Substitutions in a nanobody directed at a Bacteroidales PepSY-like domain

A glutamate, the second of two consecutive acidic residues in a helical stretch, marks the site examined here on the beta-lactamase-inhibitor-like PepSY-like domain-containing protein from Bacteroidales. All structures were modelled, and every statement about binding is a prediction computed from the modelled interface, not a measurement.

Target sequence: MPAPISEFVSRYFPEQDVTEFGSTDDGYLVRLRNSAAITFNNNYYWLSINGYGGTLPQMLLFDEFPPALYEHLQAMEELNNVYAVSRDHRSYFVRLLDSDISYDIATGDITRKN

Starting nanobody (VHH) sequence: QVQLVETGGGLVQTGGSLRLSCKASGRTLSVNGVGWFRQAPGKERDFVAKINWSSGYTTYADSVKGRFTISRDNASNMVYLLMNNLKPEDTAVYYCAASLRGGTGYYLPEAYDYWGQGTQVTVSS

Predicted starting complex, target first:
């Protein structure tokens, strides 16, 4: 398992064991004992983080989300309700308990979808 | 839409110290983190250090650990690189760069969306 990926897991999921590690043509998949899964591209950028019934760690949100997105979630009182996030070159897509949010990287625009 | 300006470069003797500054302006709340890179003549841009904007978490290249310190001032949108115990091999143009995305690829220049013009650091023997 590449060092950047193991550093990511140990920093944000320190009490979780890796139960699966796979590579594809397009990147890497990591699955944890608690069922959480992380995908990375070939340059070790995470693309998706899914708690699969669990919420995402607070340190991960604080470190990995743009400040405007983090502050928005904080103002909505939704930091403890983030179940998954994915991103591409344009946007973050955050799954909450009852809604989804998109965040446009270039403009900072936030859109809520119920 | 993020502008970055480096200052603080110059000529220093081996064993000396410099502090580089990076002023960020524009849409700074969109910035996940700021990194420093350096480029010696004929070489690629090499990762030096990164600081996450919100948390203040820091990461260093092995070649500078224990000698360089990255820090930030939230109120002024400033990022600093304190360089101690400088060596001739630290001679390079130093760039600050902002990433809107963050992540484990922080050591790659491709992870960074905005770049400063660079500041020259020259370490004489």
């Amino acid at each position: 398992m590449p060092a950047p990926i193991s550093e990511f897991v140990s920093r944000y999921f320190p009490e979780q064991d890796v139960t699966e590690f796979g590579s594809t043509d397009d990147g890497y998949l990591v699955r944890l004992r608690n069922s959480a899964a992380i995908t990375f591209n070939n340059n070790y950028y995470w693309l998706s983080i899914n708690g699969y019934g669990g919420t995402l760690p607070q340190m991960l949100l604080f470190d990995e989300f743009p400040p405007a997105l983090y502050e928005h979630l904080q103002a909505m009182e939704e930091l403890n309700n983030v179940y998954a996030v994915s991103r591409d070159h344009r946007s973050y897509f955050v799954r909450l308990l009852d809604s989804d949010i998109s965040y446009d990287i270039a403009t900072g625009d936030i859109t809520r979808k119920n | 839409q993020v502008q970055l300006v480096e200052t603080g470069g110059g000529l220093v003797q081996t064993g000396g110290s410099l502090r580089l500054s990076c002023k960020a302006s524009g849409r700074t709340l969109s910035v996940n983190g700021v990194g420093w890179f350096r480029q010696a003549p004929g070489k690629e841009r090499d990762f030096v250090a990164k600081i996450n904007w919100s948390s203040g978490y820091t990461t260093y290249a092995d070649s500078v650990k224990g000698r360089f310190t990255i820090s930030r001032d939230n109120a002024s949108n400033m990022v600093y690189l304190l360089m101690n115990n400088l060596k001739p091999e630290d001679t390079a143009v130093y760039y600050c760069a902002a990433s809107l995305r963050g992540g484990t690829g922080y050591y790659l220049p491709e992870a960074y969306d905005y770049w400063g013009q660079g500041t020259q650091v020259t370490v004489s023997s």

Residues were numbered sequentially along each chain, not by an antibody scheme. In the starting model, binder CDR1 hydrogen-bonded to the target backbone at Asp63 to Phe65, Ala68, Ala106 and Thr107. CDR2 lay against target Arg11, Phe62, Asp63 and Pro67, while CDR3 reached from Pro4 and Phe8 past Tyr45 to Arg87, Tyr92 and Ile105. Each variant was made from the best design so far, the incumbent, and compared with it.

L29T+R101W, when placed in the starting design, shifted predicted binding unfavorably. In CDR1, Leu29 had shared a backbone hydrogen bond with target Ala68; in CDR3, Arg101 had bonded through its backbone to target Arg87 and Tyr92 and rested on Ile105. The variant could not be positioned reliably, and neither substitution could be singled out.

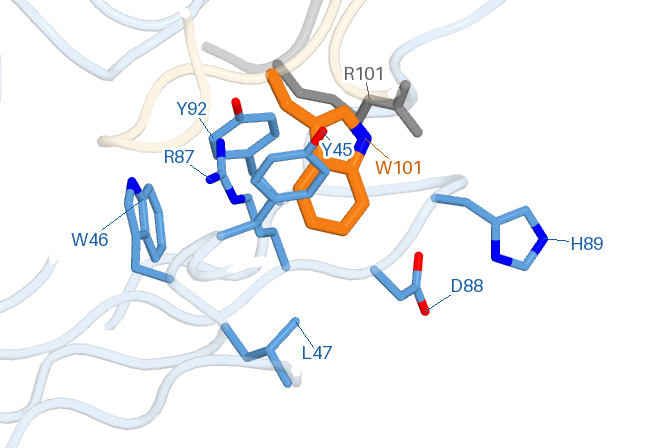
R101W near target Arg87, Asp88 and Tyr92, with the old side chain gray, the new one orange and target residues blue. In every panel, a dashed line is a polar contact in that particular model; a bond that most other predictions lack is treated as absent in the text.

What N52Y+S54L did to predicted binding was strengthen it. In CDR2, Asn52 had only grazed target Asp63, whereas Tyr52 lay against it and hydrogen-bonded to Glu64. Leu54 kept the serine's contact with target Phe62 and added Pro67 and Tyr70, a nonpolar patch suited to leucine. Either gain, or both, may have outweighed the loss of binder Asn32's bond to the Glu64 backbone. The variant became the incumbent.

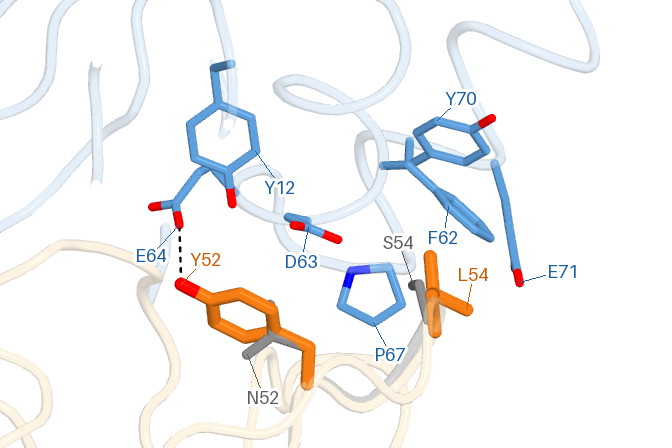
N52Y+S54L with target Phe62, Asp63, Glu64, Pro67 and Tyr70.

Here Y52R lowered predicted binding. Arginine might seem a natural partner for target Asp63 and Glu64, the residues binder Tyr52 had engaged, but no dependable model of the complex emerged. Opposite charge was apparently not enough, and the incumbent stood.

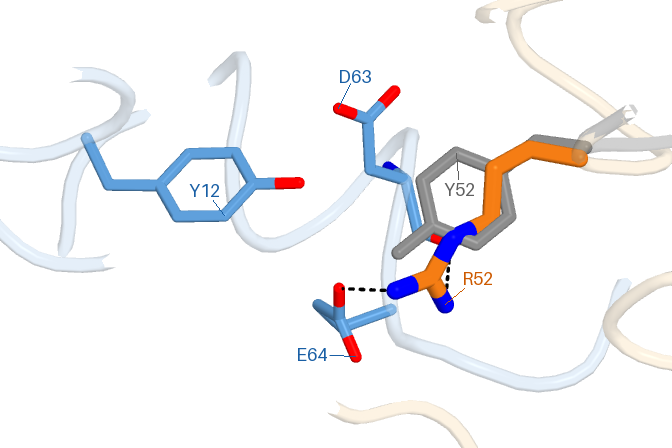
Y52R beside target Tyr12, Asp63 and Glu64.

After Y52K+T104G, the binder showed a loss in predicted affinity. Lysine again set a positive charge in place of the tyrosine, while glycine removed a CDR3 side chain that had touched target Pro4, Phe8 and Tyr44 and bonded to the Tyr44 backbone. The binding mode became uncertain, and either change could have been responsible.

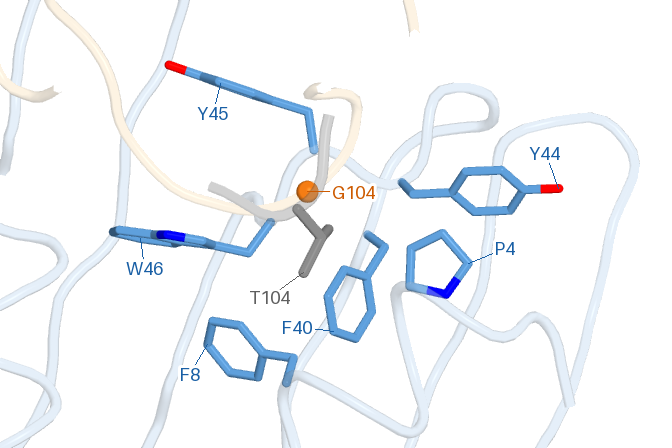
T104G near target Pro4, Phe8 and Tyr44.

L100F+G105L, introduced into the incumbent's CDR3, shifted predicted binding sharply for the worse. Binder Leu100 had rested on target Ile105, and binder Gly105 had skimmed target Asn43, Tyr44 and Tyr45. Added bulk may have crowded the loop, but without a trustworthy model this remained conjecture.

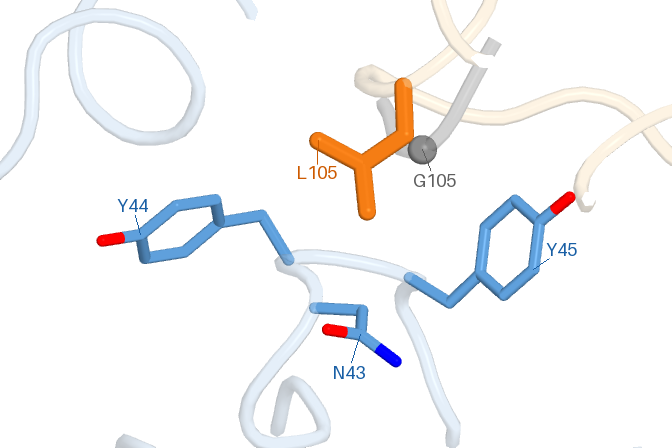
G105L next to target Asn43, Tyr44 and Tyr45.

What L100N did to predicted binding was leave it essentially as it was. Asparagine preserved the contact with target Ile105, and binder Leu29 picked up target Pro67. A neutral polar side chain of similar size thus appeared acceptable, though it was not carried forward.

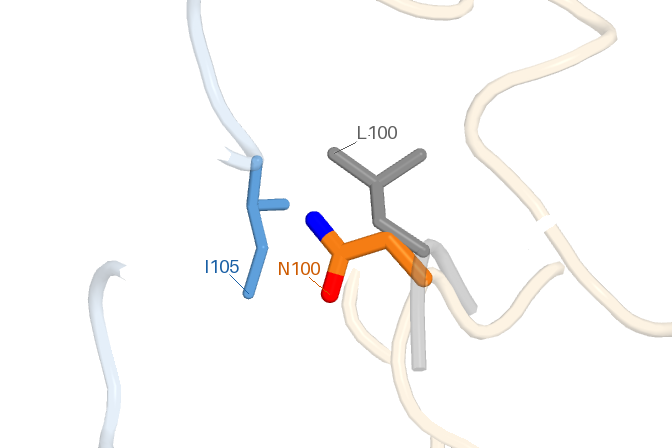
L100N beside target Ile105.

Here L100E lowered predicted binding severely, and the binder could no longer be placed with confidence. Since asparagine had been tolerated, polarity alone was an unlikely cause. Glutamate's charge or extra length may have suited the nonpolar target Ile105 poorly.

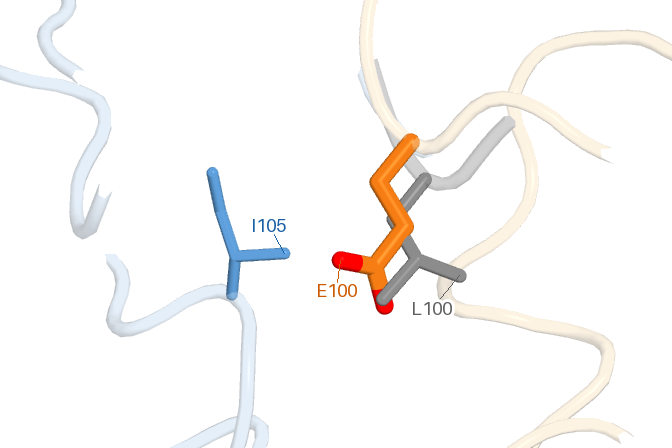
L100E beside target Ile105.

After S30T, the binder showed a large gain in predicted affinity. In CDR1, Ser30 had brushed target Pro66, Pro67 and Tyr103; Thr30 brushed Pro66, Tyr103 and Ile105 through Gly108. Binder Leu29 now leaned on target Ala68, and binder Asn32 met Pro66 and exchanged its backbone partner Asp63 for Glu64. The threonine's own contacts were light, so its extra methyl group may have acted by seating the surrounding loop. This variant became the incumbent.

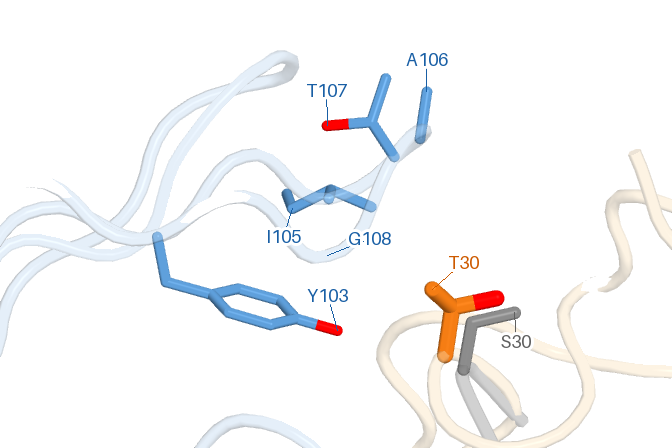
S30T with target Tyr103, Ile105, Ala106, Thr107 and Gly108.

G33S+R101Q, when placed in the incumbent, shifted predicted binding favorably and was carried forward. Binder position 33, in CDR1, made no lasting target contact before or after. Gln101 kept the arginine's contacts with target Arg87, Tyr92 and Ile105 and added a hydrogen bond to Arg87, while binder Asn32 regained the Asp63 backbone. A neutral amide plausibly suited Arg87 better than a second positive charge, although an indirect contribution from Ser33 could not be excluded.

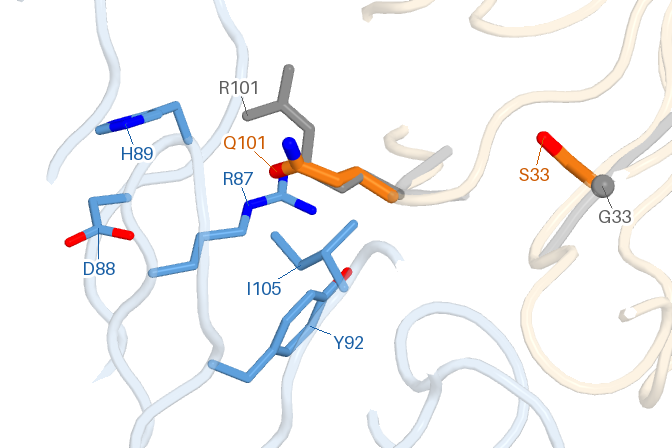
G33S+R101Q with target Arg87, Tyr92 and Ile105.

What Y57I did to predicted binding was weaken it, and it was not retained. Isoleucine in CDR2 still touched target Arg11, but binder Asn32 lost its contact with Pro66, and binder Tyr52 no longer lay against Glu64. A flat aromatic ring may have offered the arginine a better surface than a branched aliphatic group.

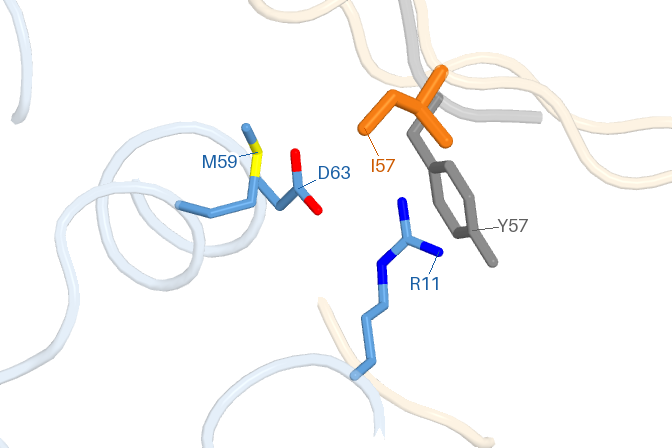
Y57I near target Arg11, Met59 and Asp63.

Here L54M kept predicted binding about steady. Methionine covered target Phe62, Pro67 and Tyr70 as leucine had, and binder Leu29 gained contact with Pro67. The patch seemed to accept either nonpolar side chain, and Leu54 stayed.

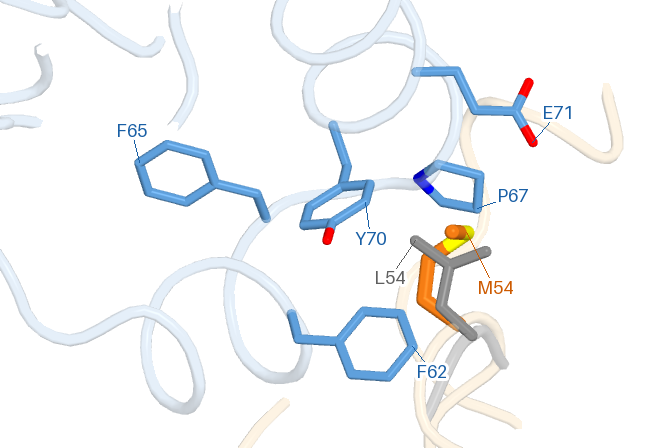
L54M among target Phe62, Pro67 and Tyr70.

After Y52M, the binder lost predicted affinity relative to the incumbent. Methionine only grazed target Asp63 and gave up the tyrosine's contact and hydrogen bond with Glu64. Binder Asn32 lost its bond to Asp63, and binder Gln101 and Gly102 lost theirs to Arg87. New bonds from Gln101 to the target Asp88 backbone and from binder Tyr106 to Arg87 apparently did not compensate.

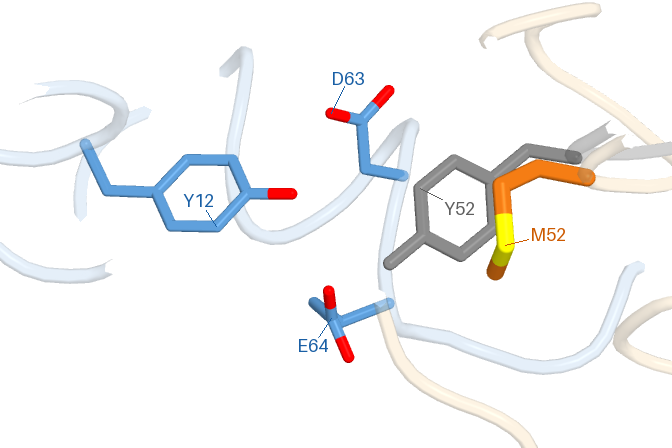
Y52M beside target Tyr12, Asp63 and Glu64.

L29Y+S55D, placed in the incumbent, shifted predicted binding very unfavorably and left the complex poorly defined. Binder Leu29 had rested on target Ala68, and Ser55, in CDR2, had touched target Phe62 and hydrogen-bonded to Asp63. An aspartate facing Asp63 could have been repelled, and tyrosine could have been too bulky, but the effects were not separated.

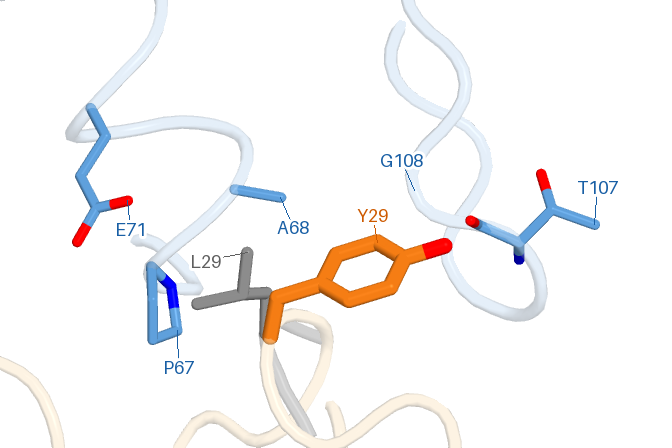
L29Y near target Pro67, Ala68 and Glu71, with the variant laid onto the earlier design's pose.

What L29Q did to predicted binding was leave it roughly unchanged. Glutamine retained both the contact with target Ala68 and the backbone hydrogen bond, which needs no particular side chain. The incumbent kept its leucine.

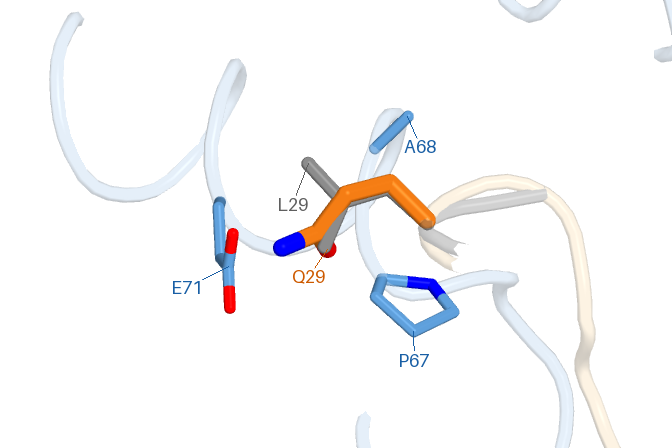
L29Q beside target Pro67, Ala68 and Glu71.

Here T30S lowered predicted binding steeply. The serine withdrew from target Ile105 through Gly108, binder Leu29 and Asn32 lost their side-on contacts with Ala68 and Pro66, and binder Gln101 lost its bond to Arg87. Bonds did form from binder Arg27 and Gln101 to the backbones of target Ala106 and Asp88, respectively. The reversal supported a role for the methyl group in seating CDR1, and Thr30 was kept.

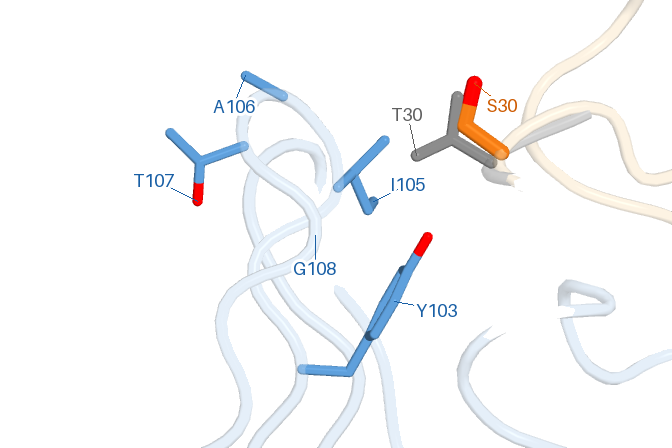
T30S with target Tyr103, Ile105, Ala106, Thr107 and Gly108.

After Y57N+L100V, the binder showed a large loss in predicted affinity. Asn57 traded contact with target Arg11 for a hydrogen bond to Asp63, while Val100 still touched target Ile105. Binder Arg27 and Asn32 no longer rested on Thr107 and Pro66, and binder Gln101 switched from Arg87 to the Asp88 backbone. The result agreed with a preference for tyrosine at position 57, but valine may have shared the blame.

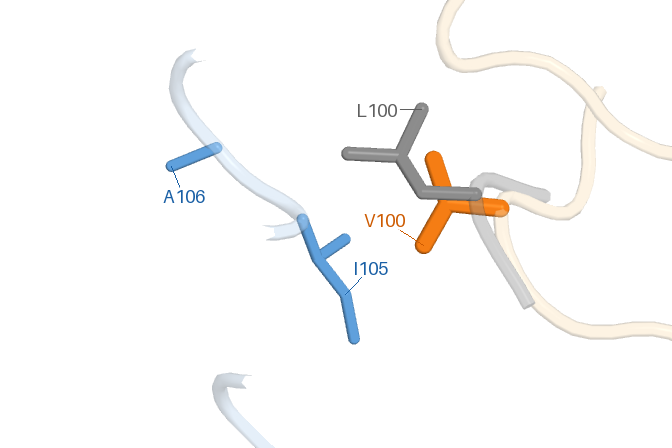
L100V next to target Ile105 and Ala106.

Y52V+T104M, when placed in the incumbent, left predicted binding about where it was and was not adopted. Val52 touched target Asp63 but not Glu64. Binder Thr104 had by then contacted only target Phe8, whereas Met104 reached Pro4, Glu7 and Phe8 and formed a backbone hydrogen bond with Tyr44. Binder Asn32 and Trp53 lost contact with Pro66 and Pro67. Gains in CDR3 may have offset these losses, though neither substitution was tested alone.

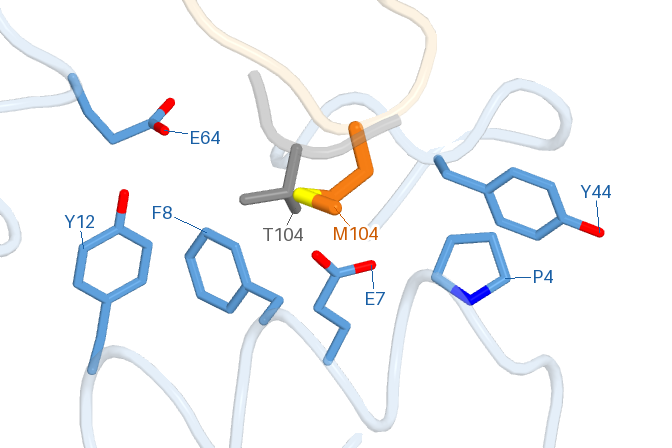
T104M near target Pro4, Glu7, Phe8 and Tyr44.

The best design carried S30T+G33S+N52Y+S54L+R101Q. It was predicted to bind far better than the starting nanobody, and its interface was modelled with confidence.

Final nanobody sequence: QVQLVETGGGLVQTGGSLRLSCKASGRTLTVNSVGWFRQAPGKERDFVAKIYWLSGYTTYADSVKGRFTISRDNASNMVYLLMNNLKPEDTAVYYCAASLQGGTGYYLPEAYDYWGQGTQVTVSS

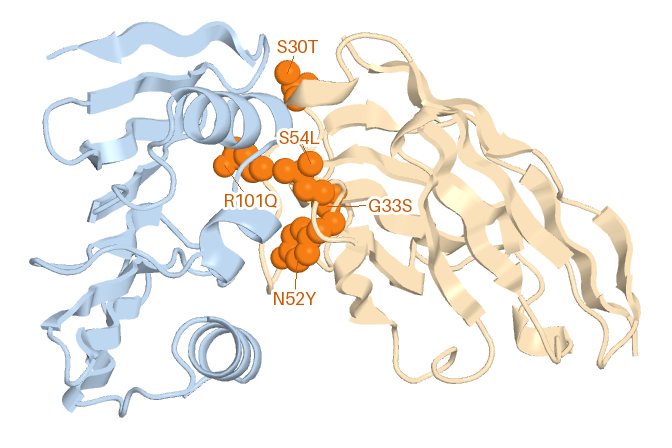
The whole final complex, with the target pale blue, the binder pale orange and side chains that differ from the start shown as orange spheres.

Overall, the predictions favored threonine at binder position 30, with Asn32 bonded to the target backbone around Asp63 and Phe65. In CDR2 they favored tyrosine at 52 against target Asp63 and Glu64, leucine or methionine at 54 over Phe62, Pro67 and Tyr70, and tyrosine at 57 against Arg11. In CDR3 they favored glutamine at 101 facing target Arg87, a change tested only alongside Ser33, and leucine or asparagine at 100 against Ile105. Binder position 29 accepted leucine or glutamine. The predictions disfavored serine at 30, arginine or methionine at 52, isoleucine at 57 and glutamate at 100. Paired substitutions also suggested caution, less certainly, over lysine at 52, aspartate at 55, glycine at 104 and added bulk at 29, 100, 101 or 105.